# Fitting a minibinder to a DUF402 domain-containing protein

The surface covered by this 70-residue minibinder combines loops rich in tyrosine and other nonpolar side chains, strands bearing positive charges, and an acidic patch. It belongs to a DUF402 domain-containing protein from Clostridia.

Target: MKNTVIDFVQMTETVDKDGRKHEYLIDDMQVYESYLHYKRNYVNHPYHKSIEYHLFPEENIGVYVLTQYQNLNIDKAEIYKYYVDMVSVTKSSQKWTVKDLYLDFIIKCDGKHYVVDVDEFNDAIKSAEMNSEDISCALSGLDNILKGYYKSFDINEFINSLIKKYSMEESKIFNSMRRLNYGT

Starting binder: RKMSVEEQLAELDKALKNGTPEFVEAFREYLREFSKKHNGIDSDDADLSDLTEEQLREFLDEFFDKYGFP

Structure prediction before any mutation:
């Protein structure tokens, strides 16, 4: 089970996979009532330099936009470019908790797209790890990303349409300050 | 999807061969610290073959989680 906590006060993302926790520093963040956006470096990933993340709780999706290092010697078919989680979000005044609902949609650097981890999703249903609301959220997220992407086969057009819908100024909760290094 | 140890080793080998020098150094540093913690071995020549099967699985799970492997 994977859960992520995005903390506005600390400007961190903490990923918990089966009790193994890892914390990452966020460079820039903007939060609206129904949209969260951040940028950070990918810590020591072999292929990805940085992450831009778009979280849409009402759509039940979180979209990682992955920037690669230059001059990689690996086939583009092996490298993710967009990674879309199906999620449910619990909000508080200082943080959002993002529950990973197993289903994923990916686009690789060669342009091909895939729905993945359907077997893990089915196993989680059979083991009763997900309640009916979780299952509904996951299927809603999948429906939203498939319909949105298949409209034009341009994921950036879809992402931009959601940003336009959910980034209204009156719904703004938080604007980031760039994190300063502490004693390094 | 939970990968087998064999699948994780194949992905790791591909990443070590094709990834950045910074990634390779991060792997070597993590392996040195893991070996020191679990086996008391403080060696610049730490190797995956020094680990038991259980230790190898734990190392791969922790390393893949920490460095954001899918």
């Amino acid at each position: 089970m994977k859960n992520t906590v995005i903390d506005f006060v600390q400007m961190t993302e903490t990923v918990d996979k089966d009790g193994r926790k890892h914390e990452y520093l966020i460079d820039d963040m903007q939060v609206y009532e129904s949209y969260l956006h951040y940028k950070r470096n990918y810590v020591n990933h072999p292929y990805h330099k940085s992450i831009e993340y778009h979280l849409f709780p009402e759509e039940n999706i979180g979209v990682y936009v992955l920037t690669q290092y230059q001059n990689l010697n690996i086939d583009k078919a092996e490298i993710y470019k967009y990674y879309v989680d199906m999620v449910s979000v619990t909000k508080s005044s200082q943080k959002w908790t993002v529950k990973d609902l197993y289903l994923d949609f990916i686009i690789k650097c060669d342009g091909k797209h895939y729905v993945v981890d359907v077997d893990e999703f089915n196993d989680a249903i059979k083991s009763a790890e997900m309640n009916s609301e979780d299952i509904s959220c996951a299927l809603s997220g999948l429906d939203n990303i498939l319909k949105g992407y298949y409209k034009s086969f341009d994921i950036n057009e879809f992402i931009n349409s959601l940003i336009k819908k959910y980034s209204m100024e009156e719904s703004k909760i938080f604007n980031s300050m760039r994190r300063l290094n502490y004693g390094t | 999807r939970k990968m087998s140890v064999e699948e994780q080793l194949a992905e790791l080998d591909k990443a070590l061969k094709n990834g950045t020098p910074e990634f390779v150094e991060a792997f070597r540093e993590y392996l040195r610290e893991f070996s020191k913690k679990h086996n008391g071995i403080d060696s610049d020549d730490a190797d995956l073959s020094d680990l038991t099967e259980e230790q190898l699985r734990e190392f791969l799970d922790e390393f893949f989680d920490k460095y954001g492997f899918p």

All structures and outcomes here are inferred from computational predictions, with nothing measured. Each design applies replacements to the template, meaning the best binder so far.

At the start, the binder's first helix and the following loop meet target P46, Y69, I74 and E78. Its third helix lies against target K17, R20, H22 and Y24, while its N-terminus reaches target D117 and E120.

## 1. R1Y+G19Y+E62Y+G68L

Does R1Y+G19Y+E62Y+G68L reduce predicted affinity? Yes, sharply. In the template, binder R1 touches target D117 and E120, E62 rests on target R20, and the G68 backbone hydrogen-bonds to target Y42. The variant cannot be placed reliably, so no single replacement can be blamed.

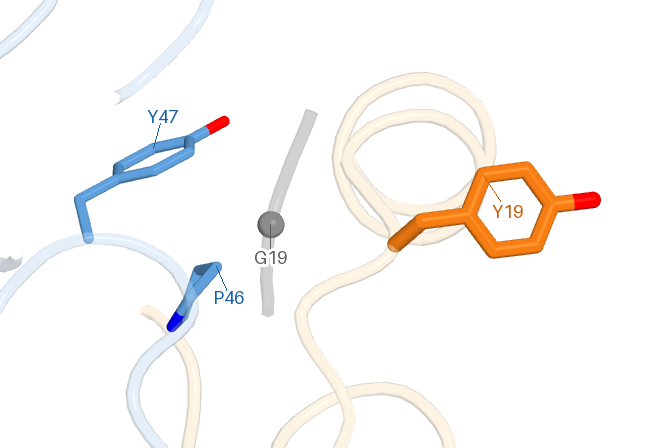
G19Y is overlaid on the template's pose, with the old residue gray, the new orange, and target P46 and Y47 blue. Dashes in these pictures mark polar contacts in a single prediction; a bond that most other predictions lack is treated as absent in the text.

## 2. K2N+G19M+D61E+D65S

Is K2N+G19M+D61E+D65S predicted to bind worse than the template? Yes, far worse, with no dependable binding position. Binder D65 normally forms salt bridges with target K17 and R20, which neutral serine cannot do. That loss may contribute, but is not tested separately.

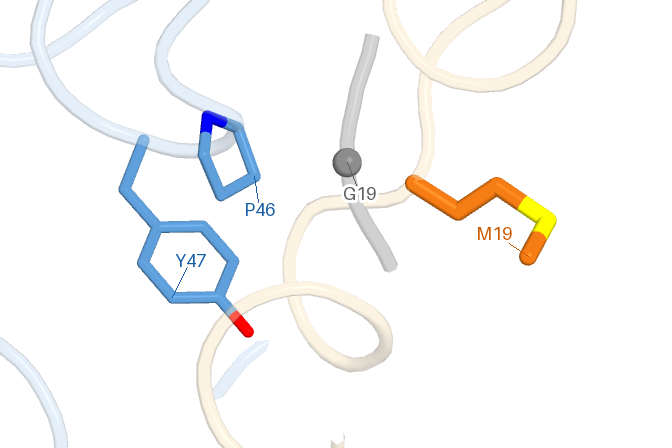
G19M is overlaid on the template's pose beside target P46 and Y47.

## 3. K14G

How would binding shift if the binder took on K14G? It is predicted to weaken, and the placement becomes uncertain. K14, in the first helix, lies against target I74 and pairs its charge with target E78. Glycine offers neither interaction and may also loosen the helix.

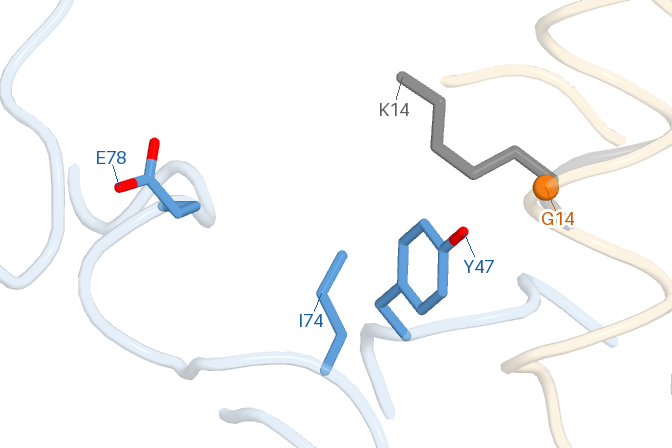
K14G is shown with target Y47, I74 and E78.

## 4. T20I

Should T20I raise concern about binding? No, it is expected to enhance it. This binder loop position keeps its contact with target Y69 and adds both packing and a backbone-to-backbone hydrogen bond with target P46. Isoleucine probably suits these two rings better than polar threonine does. This design becomes the template.

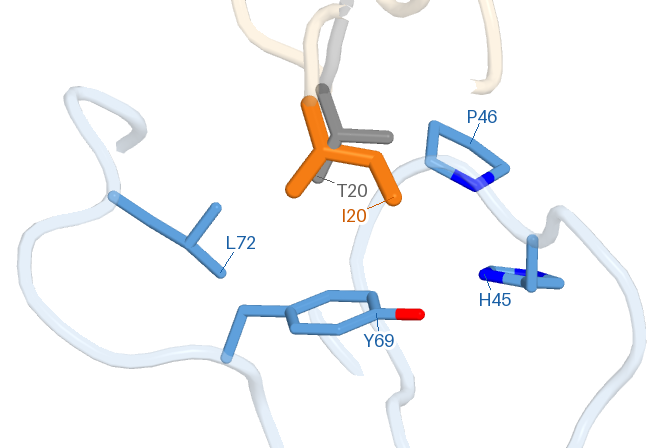
T20I is shown with target H45, P46, Y69 and L72.

## 5. N18H+I20M+F23L+Y67S

Does N18H+I20M+F23L+Y67S improve predicted binding, or is it a liability? It is a serious liability. The replaced residues touch target I74, Y69, P46 and N44, so several contacts are at stake together. Without a trustworthy complex, the cause stays unresolved.

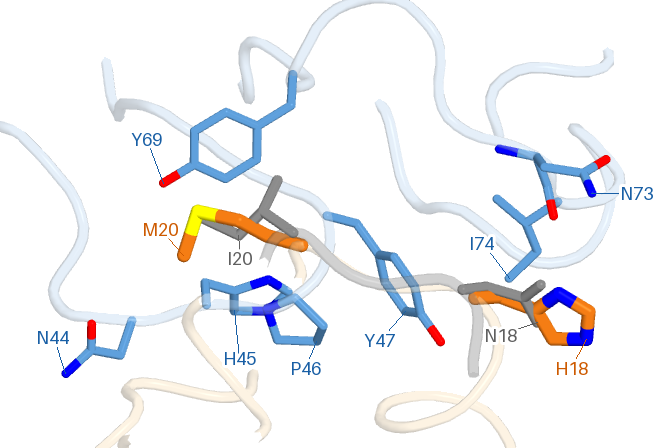
I20M and N18H appear with target residues including P46, Y69 and I74.

## 6. I20W

Is I20W expected to enhance or reduce affinity? It is expected to reduce it. Tryptophan keeps the backbone bond to target P46 and the contact with target Y69, but no longer nestles against P46. Its broad ring seems a poorer fit, even though binder P70 gains contact with target Y80.

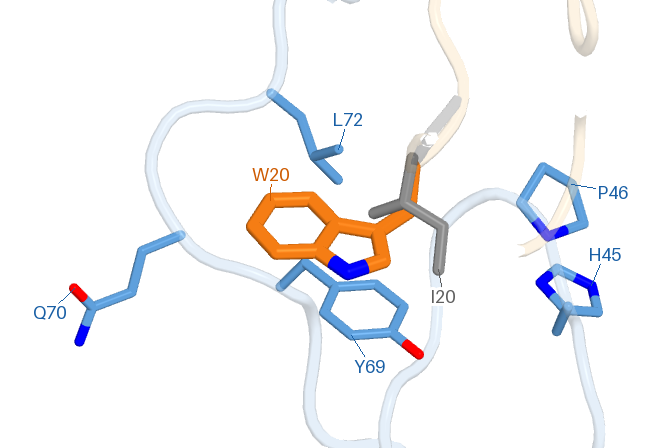
I20W is shown with target H45, P46, Y69, Q70 and L72.

## 7. G68M

Does G68M lower predicted affinity? No, it raises it, and the replacement is kept. In the binder's tail, glycine's backbone bond to target Y42 gives way to methionine resting on target P46, while binder P70 reaches target Y83. The added nonpolar contact plausibly outweighs losing that bond and another between binder R1 and target E120.

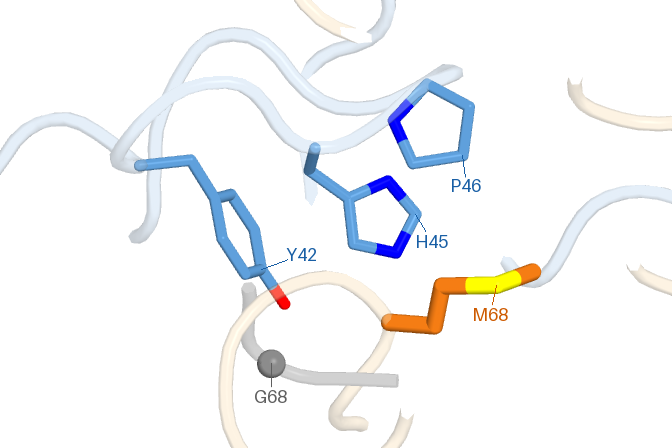
G68M is shown with target Y42, H45 and P46.

## 8. A15M+I20T+E62D+F69P

Is A15M+I20T+E62D+F69P a poorer predicted binder than the template? Yes, it is poorer. Binder M15 lies against target P46 and Y47, D62 trades target R20 for bonds to H22, and P69 leaves target K2 for Y24 and Y42. However, T20 gives up both interactions with target P46. Design 4 makes that reversal a likely, though unproven, cause.

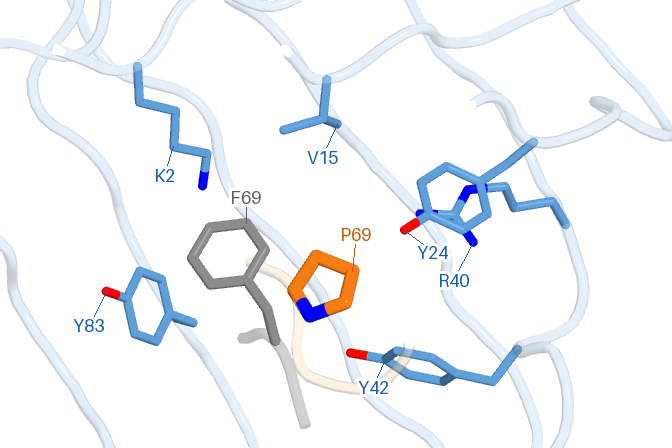
F69P appears with target residues including K2, Y24 and Y42.

## 9. R1Y

How would binding respond to R1Y? It is predicted to weaken. The binder's first residue loses its backbone bond to target D119 and only grazes E120. Elsewhere, binder F23 leaves target H45, while P70 gains target K2 and Y64. These mixed changes offer no clear explanation.

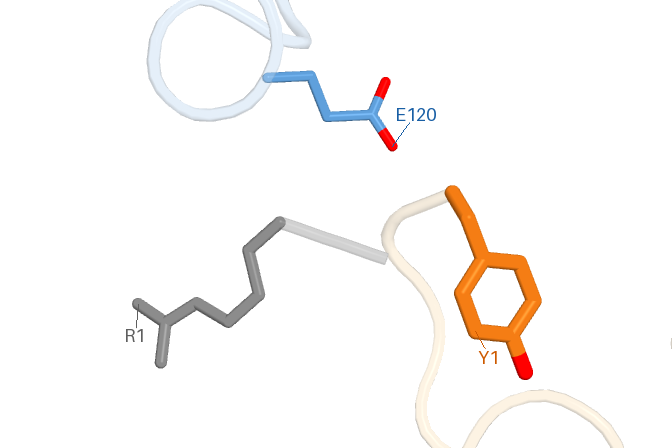
R1Y appears near target E120, with the old binder overlaid on the new pose.

## 10. K2R

Is K2R a reason to worry about binding? No, predicted binding stays about the same. Both positive side chains merely brush target E120, and the template is unchanged.

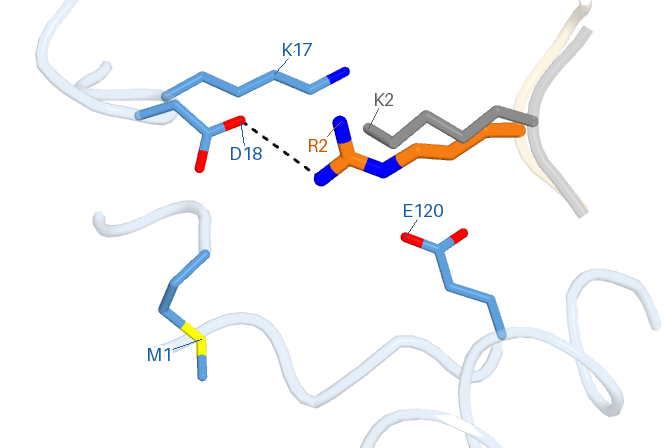
K2R is shown with target M1, K17, D18 and E120.

## 11. K2Y

Does K2Y help predicted binding or hinder it? Neither, as it is roughly neutral. Where lysine hardly reaches the acidic patch, tyrosine lies across target D119, E120 and D123 and hydrogen-bonds to D123. New backbone bonds also form elsewhere, so the contacts do not explain the lack of gain. The replacement is not kept.

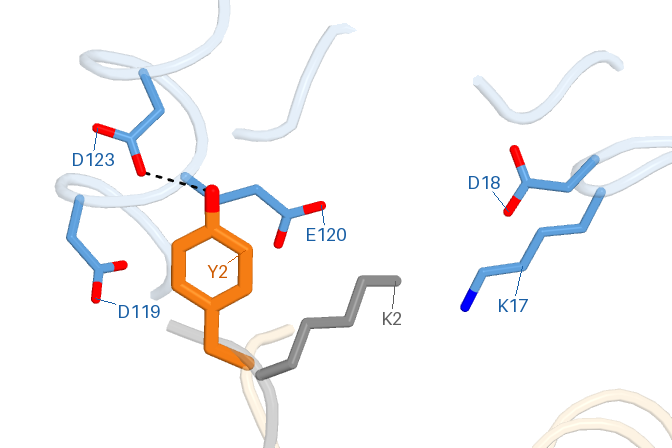
K2Y appears with target residues including D119, E120 and D123.

## 12. R1S+N18Y+E62D+F69G

Is R1S+N18Y+E62D+F69G expected to raise or lower affinity? It is expected to raise it, and this design becomes the template. Binder S1 loses the bond to target D119, Y18 retains target N73 and I74, and D62 adds a hydrogen bond to target H22.

G69 gives up contact with target K2 for backbone bonds to Y42 and H45. The backbones of binder K66 and P70 also bond to target Y24 and Y42, respectively. Glycine's flexibility may let the tail settle, but the credit belongs to the set.

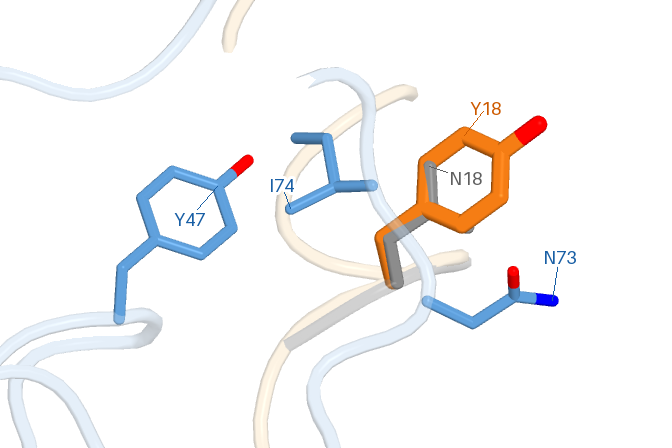
N18Y is shown with target Y47, N73 and I74.

## 13. A15R+I20P+K66A+G69D

Does A15R+I20P+K66A+G69D reduce predicted affinity? Yes, greatly, and no reliable arrangement emerges. In the template, all four positions make backbone bonds to the target. Proline lacks the amide hydrogen that I20 may donate to target P46, and arginine could crowd the space A15 occupies by target P46 and Y47. Both explanations remain tentative.

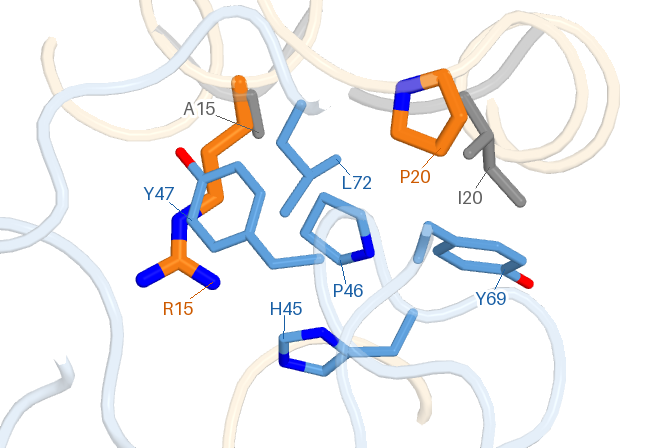
I20P and A15R appear with target residues including P46, Y47 and Y69.

## 14. Y18I

Is the Y18I variant predicted to bind worse than the template? Yes, much worse. Isoleucine keeps target I74 but exchanges N73 for Y47. Binder K14 also stops packing against target I74 and E78, and A15 loses its backbone bond to target Y47. Branching close to the backbone may unseat this part of the first helix.

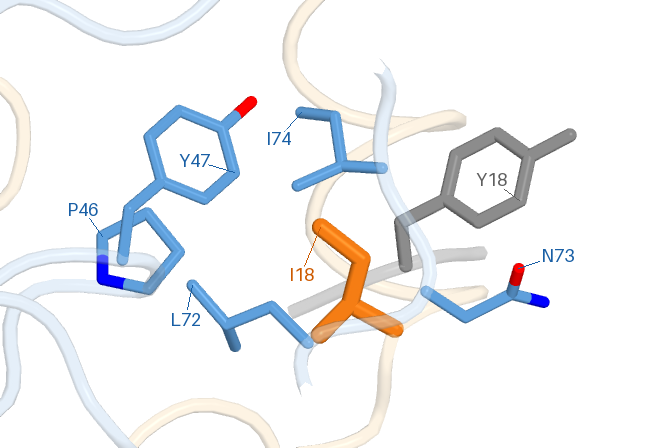
Y18I appears with target residues including Y47, N73 and I74.

## 15. K2R+Y30E+T52N+D61A

How would binding shift with K2R+Y30E+T52N+D61A? It is predicted to strengthen, and all four replacements are carried forward. Binder R2 keeps a backbone bond to target E120, adding packing there and a salt bridge with target D123. A61 touches target R20 as aspartate does, while binder E30 and N52 make no lasting contact. The new charge pair may help, but K2R alone is neutral in design 10, so its companions or the newer template probably matter.

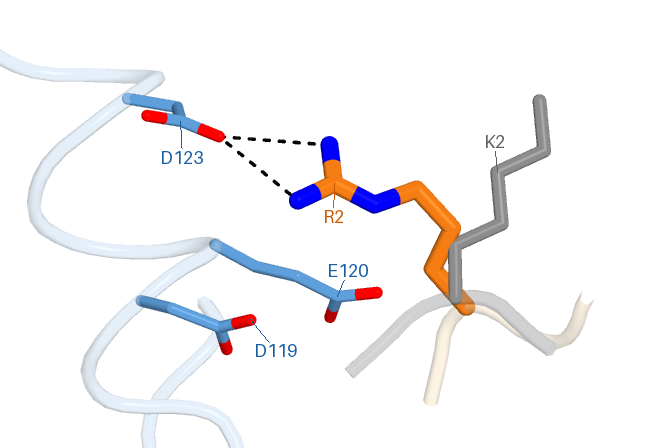
K2R is shown with target D119, E120 and D123.

## 16. Y18H

Should Y18H raise concern about binding? No, it is predicted to leave binding much as it is. Histidine stays against target I74 and replaces packing on target N73 with a hydrogen bond to its backbone. The smaller ring apparently serves a similar role, and the template keeps Y18.

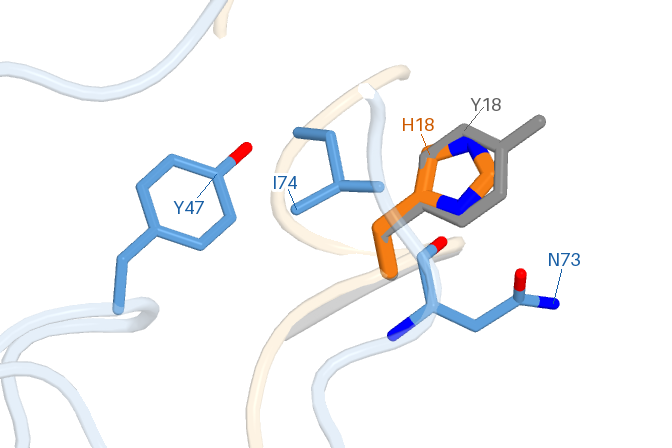
Y18H is shown with target Y47, N73 and I74.

## 17. S1R+G19N+E22T+P70L

Does S1R+G19N+E22T+P70L improve predicted binding, or is it a liability? It is a major liability. Binder L70 spreads over target Y42, Y64, L66 and Y83, and R1 leans on target D117, while N19 and T22 make little contact. However, binder K14 leaves target I74, and A15 and I20 lose their backbone bonds to target Y47 and P46. Replacing G19 may distort the loop, although no design isolates that change.

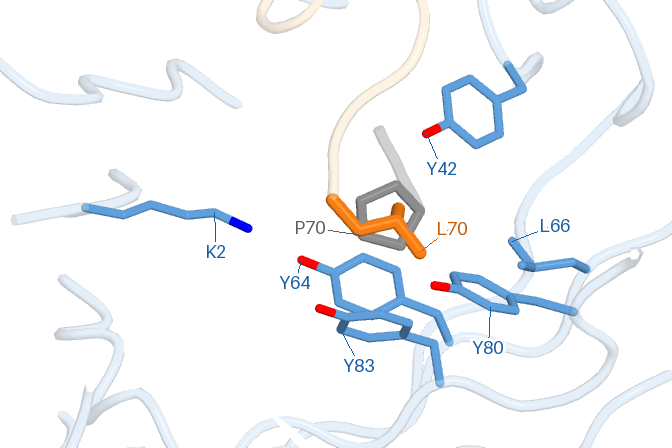
P70L appears with target residues including Y42, Y64, L66 and Y83.

## What the target wants

Design 15 is the best overall, with predicted binding far better than the starting binder's. It carries R1S+K2R+N18Y+T20I+Y30E+T52N+D61A+E62D+G68M+F69G.

Final binder: SRMSVEEQLAELDKALKYGIPEFVEAFREELREFSKKHNGIDSDDADLSDLNEEQLREFLADFFDKYMGP

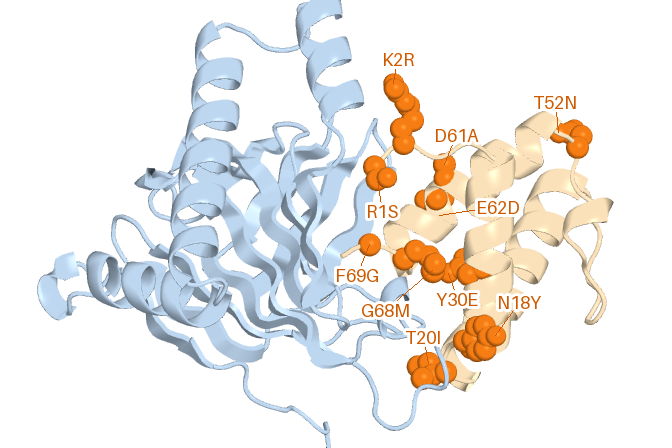
The final complex shows the target in pale blue and the binder in pale orange, with changed side chains as orange spheres.

The predictions most clearly favor aliphatic side chains around target P46, supplied by binder I20 and M68. They also favor lysine at binder position 14, against target I74 and E78, and tyrosine or histidine at 18, reaching target N73 and I74.

Combined replacements give weaker support for small residues at binder positions 15, 19 and 69, aspartates at 62 and 65 facing target H22 and R20, and arginine at 2 beside target D123.

The predictions disfavor tyrosine at binder position 1, glycine at 14, isoleucine at 18 and tryptophan at 20. They also suggest avoiding changes that pull the binder's first helix and loop off their contacts, even when new ones appear elsewhere.